The target is the FP protein N-terminal domain-containing protein from Parnassius mnemosyne.

Target sequence: MEQRTLSCSLEISGITSNVKANEVTITQEIAKKLDLDTGSIVCARRLPTRRENPGNIIVELRSKDARDQWIEAGKKAQLTLSVFGKNVPSEEAGIRIFIREALSPYMKTLYYNARNSLKTSHKYVWCKNGLIYCRKTDDSKVLIIRSNQDISKLLE

Starting minibinder sequence: MSEDEEDYLEDEAYDLYELYQFFGEELGDEEAKKDVKKEFLELLKKYNSKRLREFYEEFFKKN

This is the structural model for those sequences.
């Protein structure tokens, strides 16, 4: 899936297998705790995983504005798994729930490559709204990294 | 450390954890997973941030 199709999507982490509900129900409960509109939810599913633990939940919302509102609310609230009540073992109750923008596998890999390759020569490398940015110093221009080729050119 | 720098570091922490989970859980790439964890540890050494240390204890140390 290309990054362009994820502009209204977010990714929820921290939801362990002991939360016994389908992905939409889990997302609705989080929305209620954050005082967000559950009607903005289009769909929710687990990302594929190579391990026994369930993958993060990817959620499509009706708009980018709703997605941004959810991310901000999640950052402020610092929810833990305890919001799901007695069904959560006490040892898991403190697990934090994160809400982040969804990134495609390609963009996650590129972001990792950019951070790893540029860390000794660039003060800042970050990702926002599906784009990867870098900046050499506080006074330097912001550049956009779209491919590994762009990283290679910065290192020449 | 200013609030702007702390916010930047918090965003860094969330980004690194997302990459850590991606390589570990989605791809099963244990070497890249370990590399991301090492990057977080380098960040901890560089900035000596209580928030980053708590983040590490909560999310990285378990695995």
């Amino acid at each position: 899936m290309e990054q362009r199709t994820l502009s209204c999507s977010l990714e929820i982490s921290g939801i362990t297998s002991n939360v016994k509900a389908n992905e939409v129900t889990i997302t609705q409960e989080i929305a209620k705790k954050l005082d967000l509109d559950t009607g903005s939810i289009v769909c929710a599913r687990r990302l594929p995983t190579r391990r026994e633990n369930p993958g993060n939940i990817i959620v499509e919302l009706r708009s980018k504005d709703a997605r941004d509102q959810w991310i901000e609310a999640g950052k402020k609230a610092q929810l833990t798994l305890s919001v799901f009540g007695k069904n959560v073992p006490s040892e898991e109750a403190g697990i934090r729930i994160f809400i982040r923008e969804a990134l495609s596998p390609y963009m996650k890999t590129l972001y990792y490559n950019a951070r790893n390759s540029l860390k000794t020569s660039h003060k800042y490398v970050w990702c926002k709204n599906g784009l990867i940015y870098c900046r050499k110093t506080d006074d330097s221009k912001v550049l956009i990294i779209r491919s590994n080729q762009d990283i290679s050119k910065l290192l020449e | 450390m200013s609030e702007d720098e702390e916010d930047y570091l918090e965003d860094e922490a969330y980004d690194l954890y997302e990459l850590y989970q991606f390589f570990g859980e989605e791809l099963g790439d244990e070497e890249a997973k370990k590399d991301v964890k090492k990057e977080f540890l380098e960040l901890l050494k560089k900035y000596n941030s209580k928030r980053l240390r708590e983040f590490y204890e909560e999310f990285f140390k378990k695995n």

All structures and binding effects described here are predicted by computation, not measured.

## Variant 1: Leu16

The starting design serves as the template, the best design so far. This variant puts lysine in place of Leu16, which rests against the target's Arg115 from the binder's first helix. Compared with the template, the predicted binding outcome is a large loss. No reliable bound arrangement emerges, possibly because a positive lysine is unwelcome beside a positive arginine. Leu16 stays.

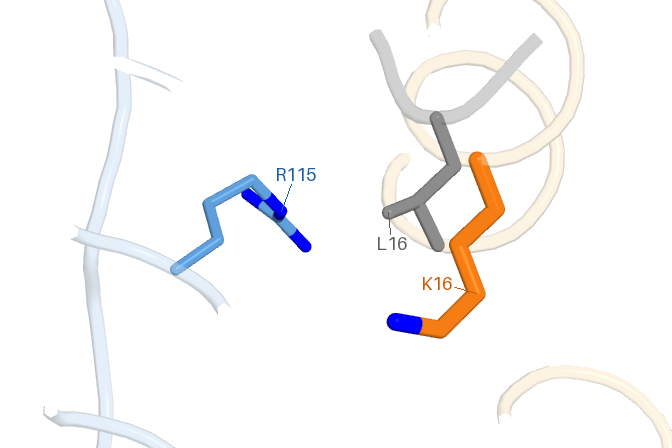
Lysine in place of Leu16 near target Arg115, with the old side chain gray, the new one orange and the target blue. In every panel, a dashed line is a polar contact in that particular model; a bond that most other predictions lack is treated as absent in the text.

## Variant 2: Leu16 and Gln21

Methionine goes in place of Leu16, beside target Arg115, and glutamate in place of Gln21, which grazes target Ser13 and Asn56. Introducing these first-helix edits sharply lowers predicted affinity. Met16 still lies against Arg115 and Glu21 gains a hydrogen bond to Ser13, so the contacts do not explain the drop. Neither edit is kept.

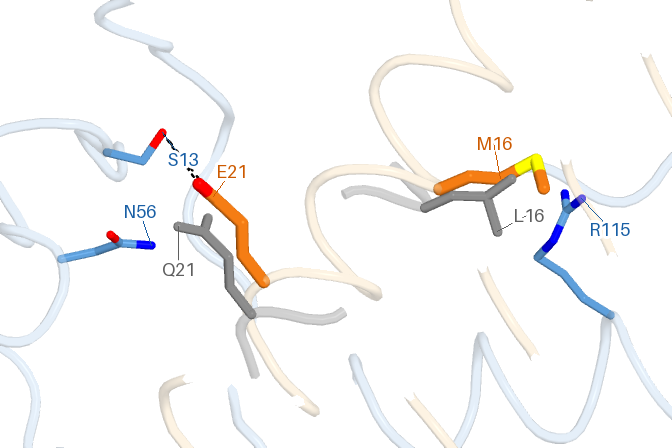
Methionine in place of Leu16 and glutamate in place of Gln21, with target Ser13, Asn56 and Arg115.

## Variant 3: Gly28

Methionine goes in place of Gly28, a loop residue that brushes target Arg50. The modelled effect on binding is strongly negative, and the edit is dropped. The complex cannot be placed with confidence. Glycine allows backbone angles that other residues resist, and this loop may need that freedom or lack room for a side chain.

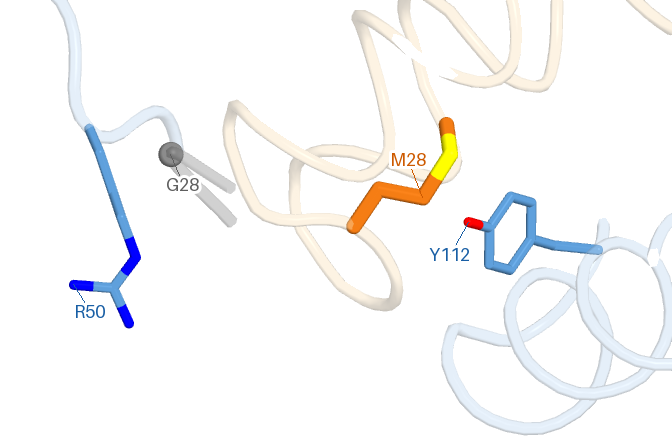
Methionine in place of Gly28, overlaid on the template's pose, with target Arg50 and Tyr112.

## Variant 4: Glu12

The first helix receives phenylalanine in place of Glu12, which forms a salt bridge with target Arg115. Against the template, the computed binding outcome is a large loss. The ring leans on Arg115 but cannot pair with its charge. Aromatic bulk may fit poorly here, though this variant cannot separate that from the missing salt bridge. Glu12 remains.

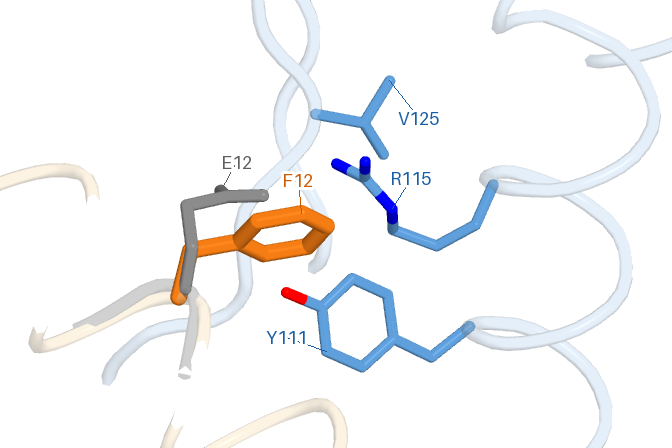
Phenylalanine in place of Glu12, with target Tyr111, Arg115 and Val125.

## Variant 5: Leu27

At the end of the first helix, phenylalanine goes in place of Leu27, which has a backbone hydrogen bond with target Arg50. Introducing it leaves predicted affinity about the same. Phe27 only skims Arg50, and the binder's Glu26 also loses its backbone bond to that residue, suggesting that these bonds contribute little. The template is unchanged.

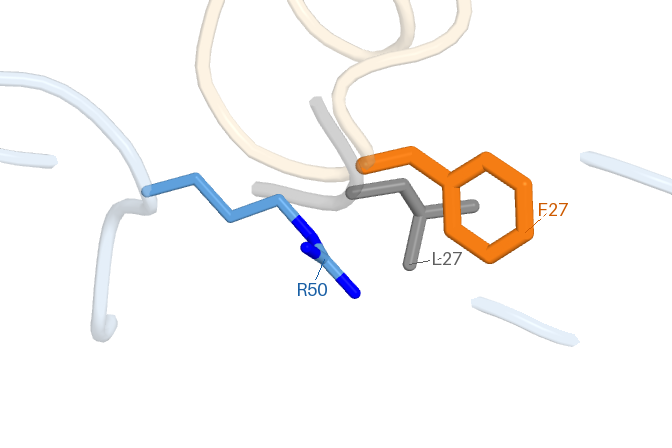
Phenylalanine in place of Leu27, with target Arg50.

## Variant 6: Glu30 and Val36

The second helix takes glutamine in place of Glu30, a salt-bridge partner of target Arg51, and tryptophan in place of Val36, which sits against target Tyr112. The predicted effect on binding is strongly negative, and both edits are discarded. No dependable complex is found. The lost charge pair, crowding by the much larger tryptophan, or both could be responsible.

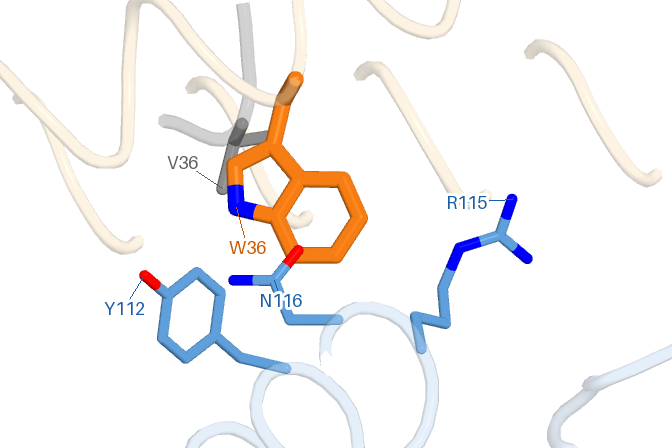
Tryptophan in place of Val36, with target Tyr112, Arg115 and Asn116.

## Variant 7: Phe59 and Asn63

Alanine goes in place of Phe59, a third-helix residue lying against target Arg96 and Phe98, and glutamine in place of Asn63, which ends the chain and has no lasting target contact. Relative to the template, the expected binding outcome is a gain.

Ala59 still touches Phe98 but leaves Arg96, while Gln63 remains free. A smaller side chain at 59 may let the helix settle more comfortably, although the edits are not tested separately. Both enter the template.

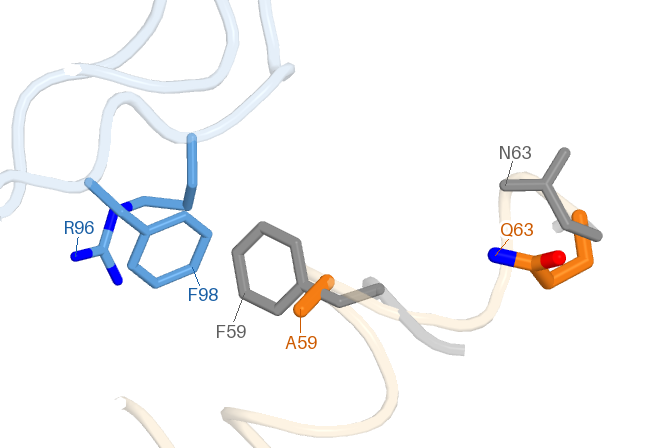
Alanine in place of Phe59 and glutamine in place of Asn63, with target Arg96 and Phe98.

## Variant 8: Glu54

The third helix receives lysine in place of Glu54, which makes no persistent contact with the target. Introducing it raises predicted affinity, and this variant becomes the template.

Lys54 hydrogen-bonds to target Gln78. In the first helix, Glu18 now presses against target Arg100 and Leu103, Gln21 hydrogen-bonds to Arg100, and Asp15 loses its salt bridge to that arginine. The gain may come from lysine's long reach and donor amine, from this wider adjustment, or from both.

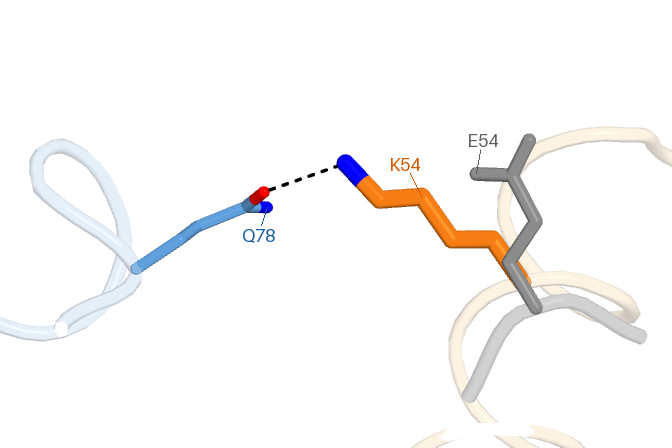
Lysine in place of Glu54, with target Gln78.

## Variant 9: Glu26 and Phe55

Tyrosine goes in place of Glu26, and isoleucine in place of Phe55. In the first helix, Glu26 touches target Leu47 and pairs with target Lys108, close to the like charge of target Glu11. In the third, Phe55 rests on target Phe98. The computed effect on binding is negative, so the template stands.

Tyr26 lies against target Pro48 and Pro105, with a backbone hydrogen bond to Arg50, while Ile55 loses steady contact. The binder's Asp15 regains its salt bridge to target Arg100, but Glu18 and Gln21 lose their newly gained contacts. Removing the aromatic pairing with Phe98 is one plausible cause.

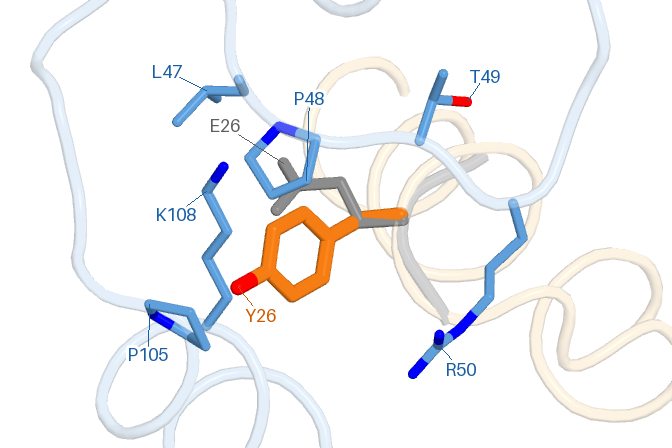
Tyrosine in place of Glu26, with target Leu47, Pro48, Arg50, Pro105 and Lys108.

## Variant 10: Glu26

Tyrosine in place of Glu26, the partner of target Lys108, now comes alone. The predicted binding outcome is a wash, and the template is retained. Tyr26 again meets target Pro48, Pro105 and Arg50, so ring packing may compensate for the lost salt bridge. This points to isoleucine at 55, alone or in combination, as the likely liability in the previous variant.

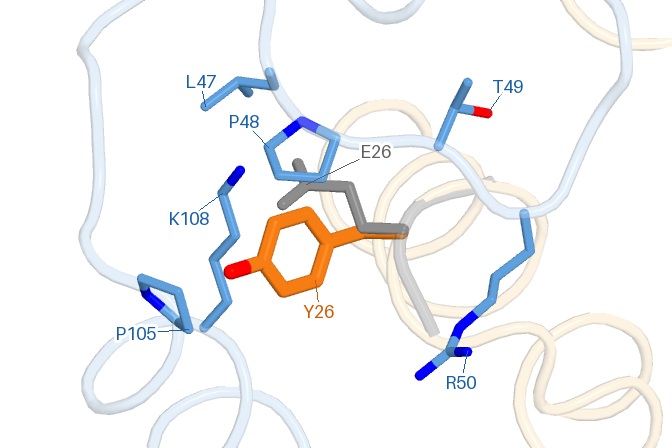
Tyrosine in place of Glu26 as a single edit, with target Pro48, Arg50, Pro105 and Lys108.

## Variant 11: Val36 and Gln63

Isoleucine goes in place of Val36, next to target Tyr112, and asparagine in place of Gln63, which has no regular partner. Introducing the pair roughly preserves modelled affinity, and neither is adopted. Ile36 keeps the Tyr112 contact, as expected of a similar branched side chain, although the binder's Asp35 stops packing there. Asn63 stays free, and its uneventful return suggests that Ala59 matters more in variant 7.

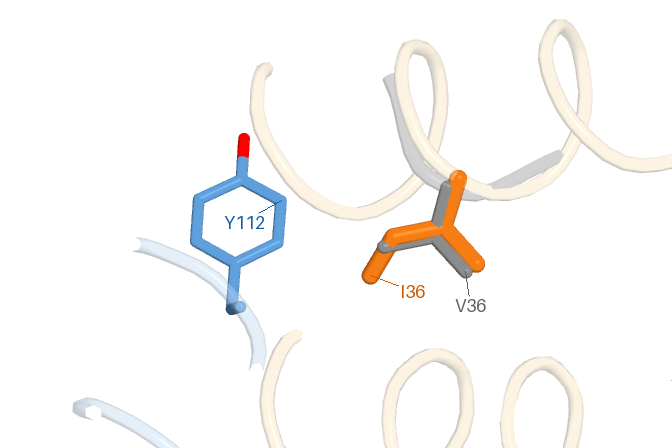
Isoleucine in place of Val36, with target Tyr112.

## Variant 12: Asp11 and Glu18

The first helix takes histidine in place of Asp11, which forms a salt bridge with target Lys75, and glutamine in place of Glu18. Glu18 nestles among target Arg100, Leu103 and Lys108, pairing with Arg100 but lying near the negative target Glu11. The predicted effect on binding is positive, and both edits join the template.

His11 hydrogen-bonds to the backbone of target Cys127. Gln18 keeps the packing and hydrogen-bonds to target Glu11, Arg100 and the backbone of Glu101. A neutral amide both donates and accepts hydrogen bonds, which probably suits this mixed-charge site better than an acid. Still, neither edit can claim the gain alone.

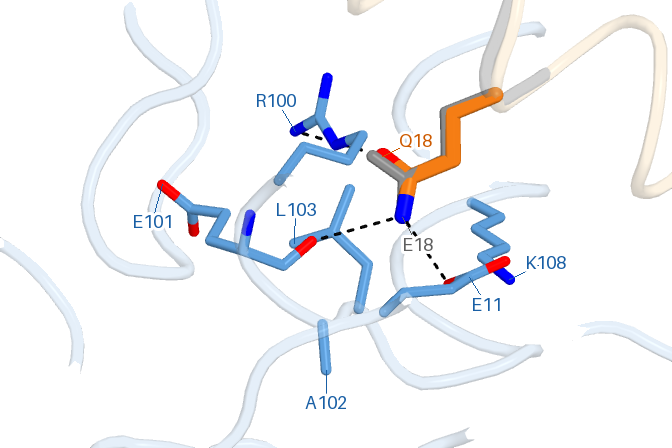
Glutamine in place of Glu18, with target Glu11, Arg100, Glu101, Leu103 and Lys108.

## Variant 13: Leu16 and Tyr17

Proline goes in place of Leu16, which contacts target Arg115, and leucine in place of Tyr17, which contacts target Phe98. With the template as reference, the computed binding outcome is a large loss. No trustworthy pose results. Proline lacks the backbone hydrogen a helix needs and may disrupt the first helix, while losing the tyrosine ring could add to the cost. Neither edit is kept.

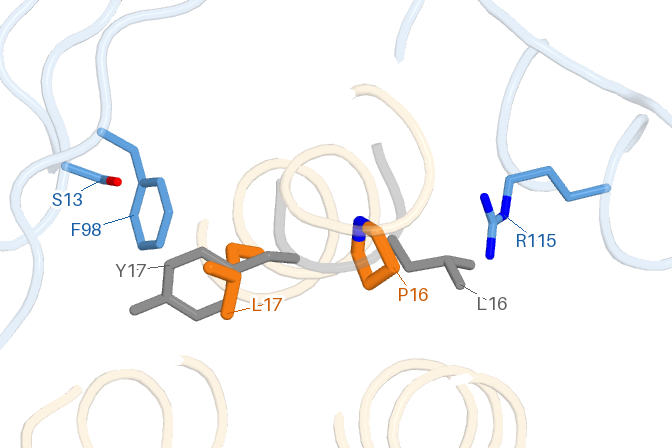
Proline in place of Leu16 and leucine in place of Tyr17, with target Ser13, Phe98 and Arg115.

## Variant 14: Glu6 and Glu12

The first helix receives isoleucine in place of Glu6, which has no stable target contact, and threonine in place of Glu12, the partner of target Arg115. Introducing them keeps predicted affinity about level, so the template stays.

Thr12 only grazes Arg115. The binder's Tyr8 gains contacts with target Tyr124 and Val125, while its Gln18 loses some packing. The salt bridge at 12 appears dispensable here, which makes bulk the likelier problem with phenylalanine in variant 4.

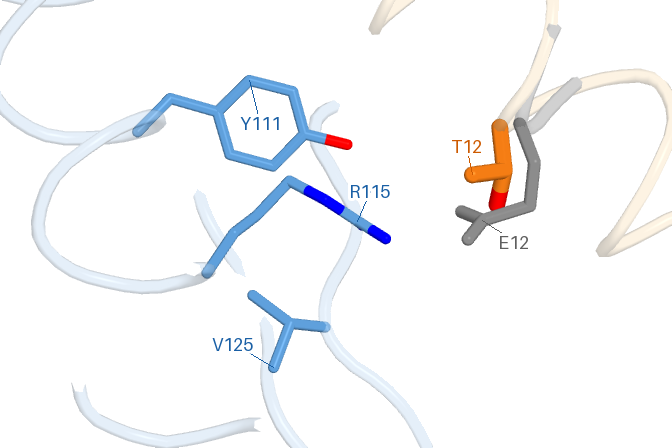
Threonine in place of Glu12, with target Tyr111, Arg115 and Val125.

## Variant 15: Leu27 and Val36

Valine goes in place of Leu27, backbone-bonded to target Arg50, and aspartate in place of Val36, which rests on target Tyr112. The expected effect on binding is negative, and the pair is set aside. Val27 retains the backbone bond, but Asp36 scarcely reaches Tyr112. Trading nonpolar packing for a charge beside that ring is a likely cost, though valine's weaker preference for helices may also contribute.

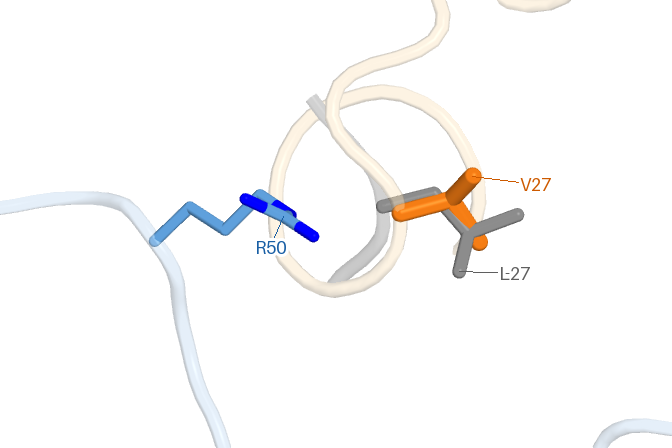
Valine in place of Leu27, with target Arg50.

## Variant 16: Glu12 and Asp15

Tryptophan goes in place of Glu12, paired with target Arg115, and glycine in place of Asp15. In the current template, Asp15 forms a salt bridge with target Arg100 and both touches and hydrogen-bonds to target Tyr111. The predicted binding outcome is a large loss, and the template stands.

Trp12 lies against Arg115, while Gly15 hardly meets Tyr111. The binder's His11 loses its bond to target Cys127, and its Gln18 loses some packing. Bulk at 12, the missing aspartate contacts and glycine's tendency to loosen helices could all play a part.

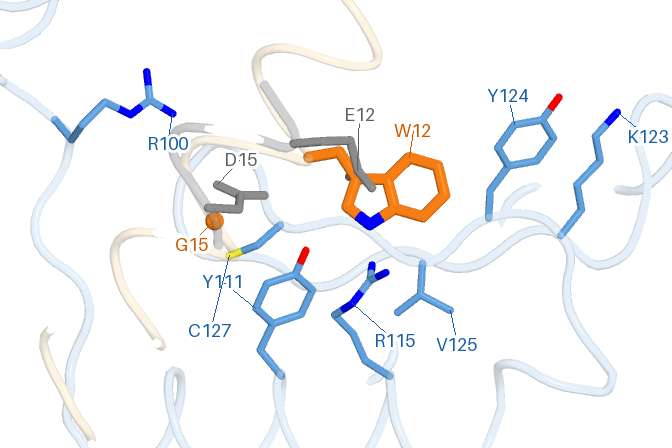
Tryptophan in place of Glu12 and glycine in place of Asp15, with target Arg100, Tyr111, Arg115 and Cys127.

## Variant 17: Glu25 and Lys33

Leucine goes in place of Glu25, a first-helix residue that touches target Arg51 and makes backbone hydrogen bonds with Thr49 and Arg50. Alanine goes in place of Lys33, a second-helix positive charge near that same Arg51. Introducing both leaves computed affinity essentially unchanged, and neither is carried forward.

Leu25 lies against target Thr49, Arg51 and Asn53 and keeps the backbone bond to Arg50, while Ala33 has no lasting contact. Extra packing and relief from a like charge apparently bring no net benefit here.

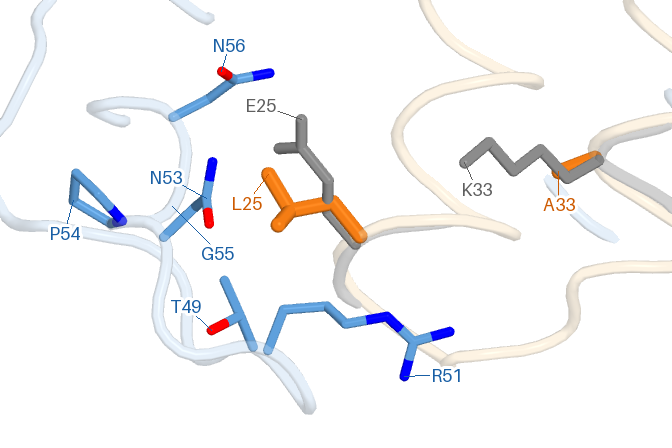
Leucine in place of Glu25 and alanine in place of Lys33, with target Thr49, Arg51 and Asn53.

## Variant 18: Gln18 and Ala59

Asparagine goes in place of Gln18, which bonds to target Glu11, Arg100 and Glu101, and tyrosine in place of Ala59, beside target Phe98. The modelled effect on binding is strongly negative, so both are dropped.

The shorter Asn18 keeps Glu11 and Arg100 but no longer reaches target Glu101, Leu103 or Lys108. Tyr59 touches target Arg96 and Phe98, while the binder's His11 and Lys54 lose their hydrogen bonds. Reduced reach at 18 and renewed bulk at 59 are both plausible causes.

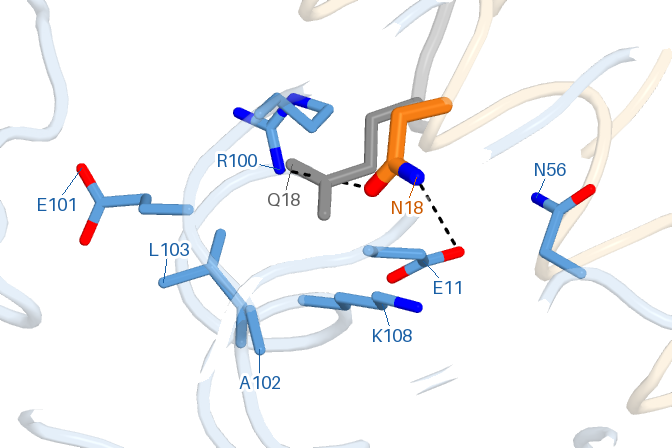
Asparagine in place of Gln18, with target Glu11, Arg100, Glu101, Leu103 and Lys108.

## Variant 19: Glu25 and Glu39

Glycine goes in place of Glu25, which lies along target Thr49 to Arg51, and valine in place of Glu39, the second helix's salt-bridge partner for target Arg115. Against the template, the predicted binding outcome is a loss, and neither edit is kept.

Gly25 holds its backbone bonds but no longer packs against Arg51, and Val39 only brushes Arg115. The binder's Asp15 also loses its hydrogen bond to target Tyr111. A looser helix end, the missing charge pair, or both may explain the result.

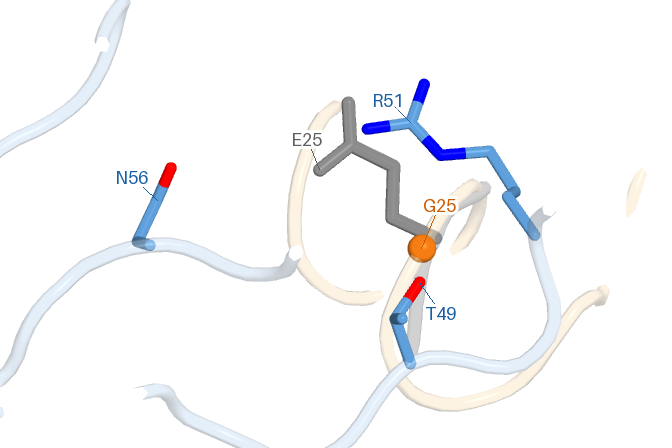
Glycine in place of Glu25, with target Thr49, Arg51 and Asn56.

## What the predictions favor

The best design is variant 12, with a confidently modelled interface and predicted binding far better than the starting design's. It carries histidine in place of Asp11, glutamine in place of Glu18, lysine in place of Glu54, alanine in place of Phe59 and glutamine in place of Asn63.

Final sequence: MSEDEEDYLEHEAYDLYQLYQFFGEELGDEEAKKDVKKEFLELLKKYNSKRLRKFYEEAFKKQ

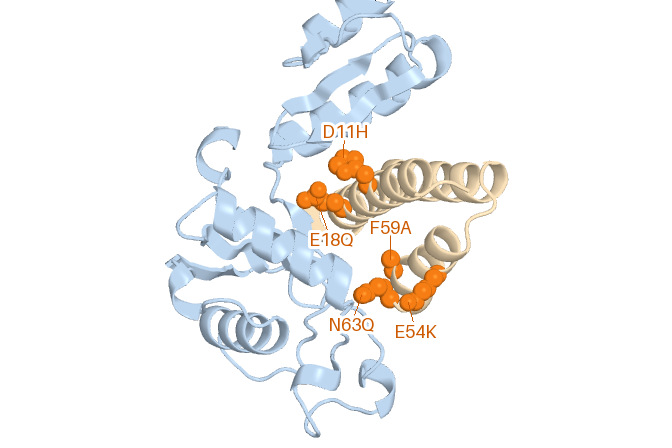
The final complex, with the target pale blue, the binder pale orange and side chains that differ from the start as orange spheres.

The binder's first helix carries most of the modelled interface. The predictions favor leucine at 16 against target Arg115 and, judging from paired edits, histidine at 11 near target Cys127, aspartate at 15 beside target Arg100 and Tyr111, and a long neutral amide at 18 between target Glu11 and Arg100. The binder's Tyr14 and Tyr17 cover target Phe98, and its Leu19, Phe22 and Phe23 line the target helix from Pro105 to Tyr112, although none of these five is tested alone.

On the other helices, the predictions lean toward a modest nonpolar residue at 36 against target Tyr112, an aromatic at 55 and a small residue at 59 around target Phe98, and lysine at 54 reaching target Gln78. Acids at 30 and 39, facing target Arg51 and Arg115, seem worth keeping. Binder positions 25 to 27 tolerate some larger or less polar side chains without gain.

The predictions disfavor aromatic bulk at 12, a positive charge at 16 and a large side chain in place of Gly28. With less certainty, because the edits come in pairs, they also argue against proline or glycine substitutions in the first helix, a shorter side chain at 18, and tryptophan or aspartate at 36.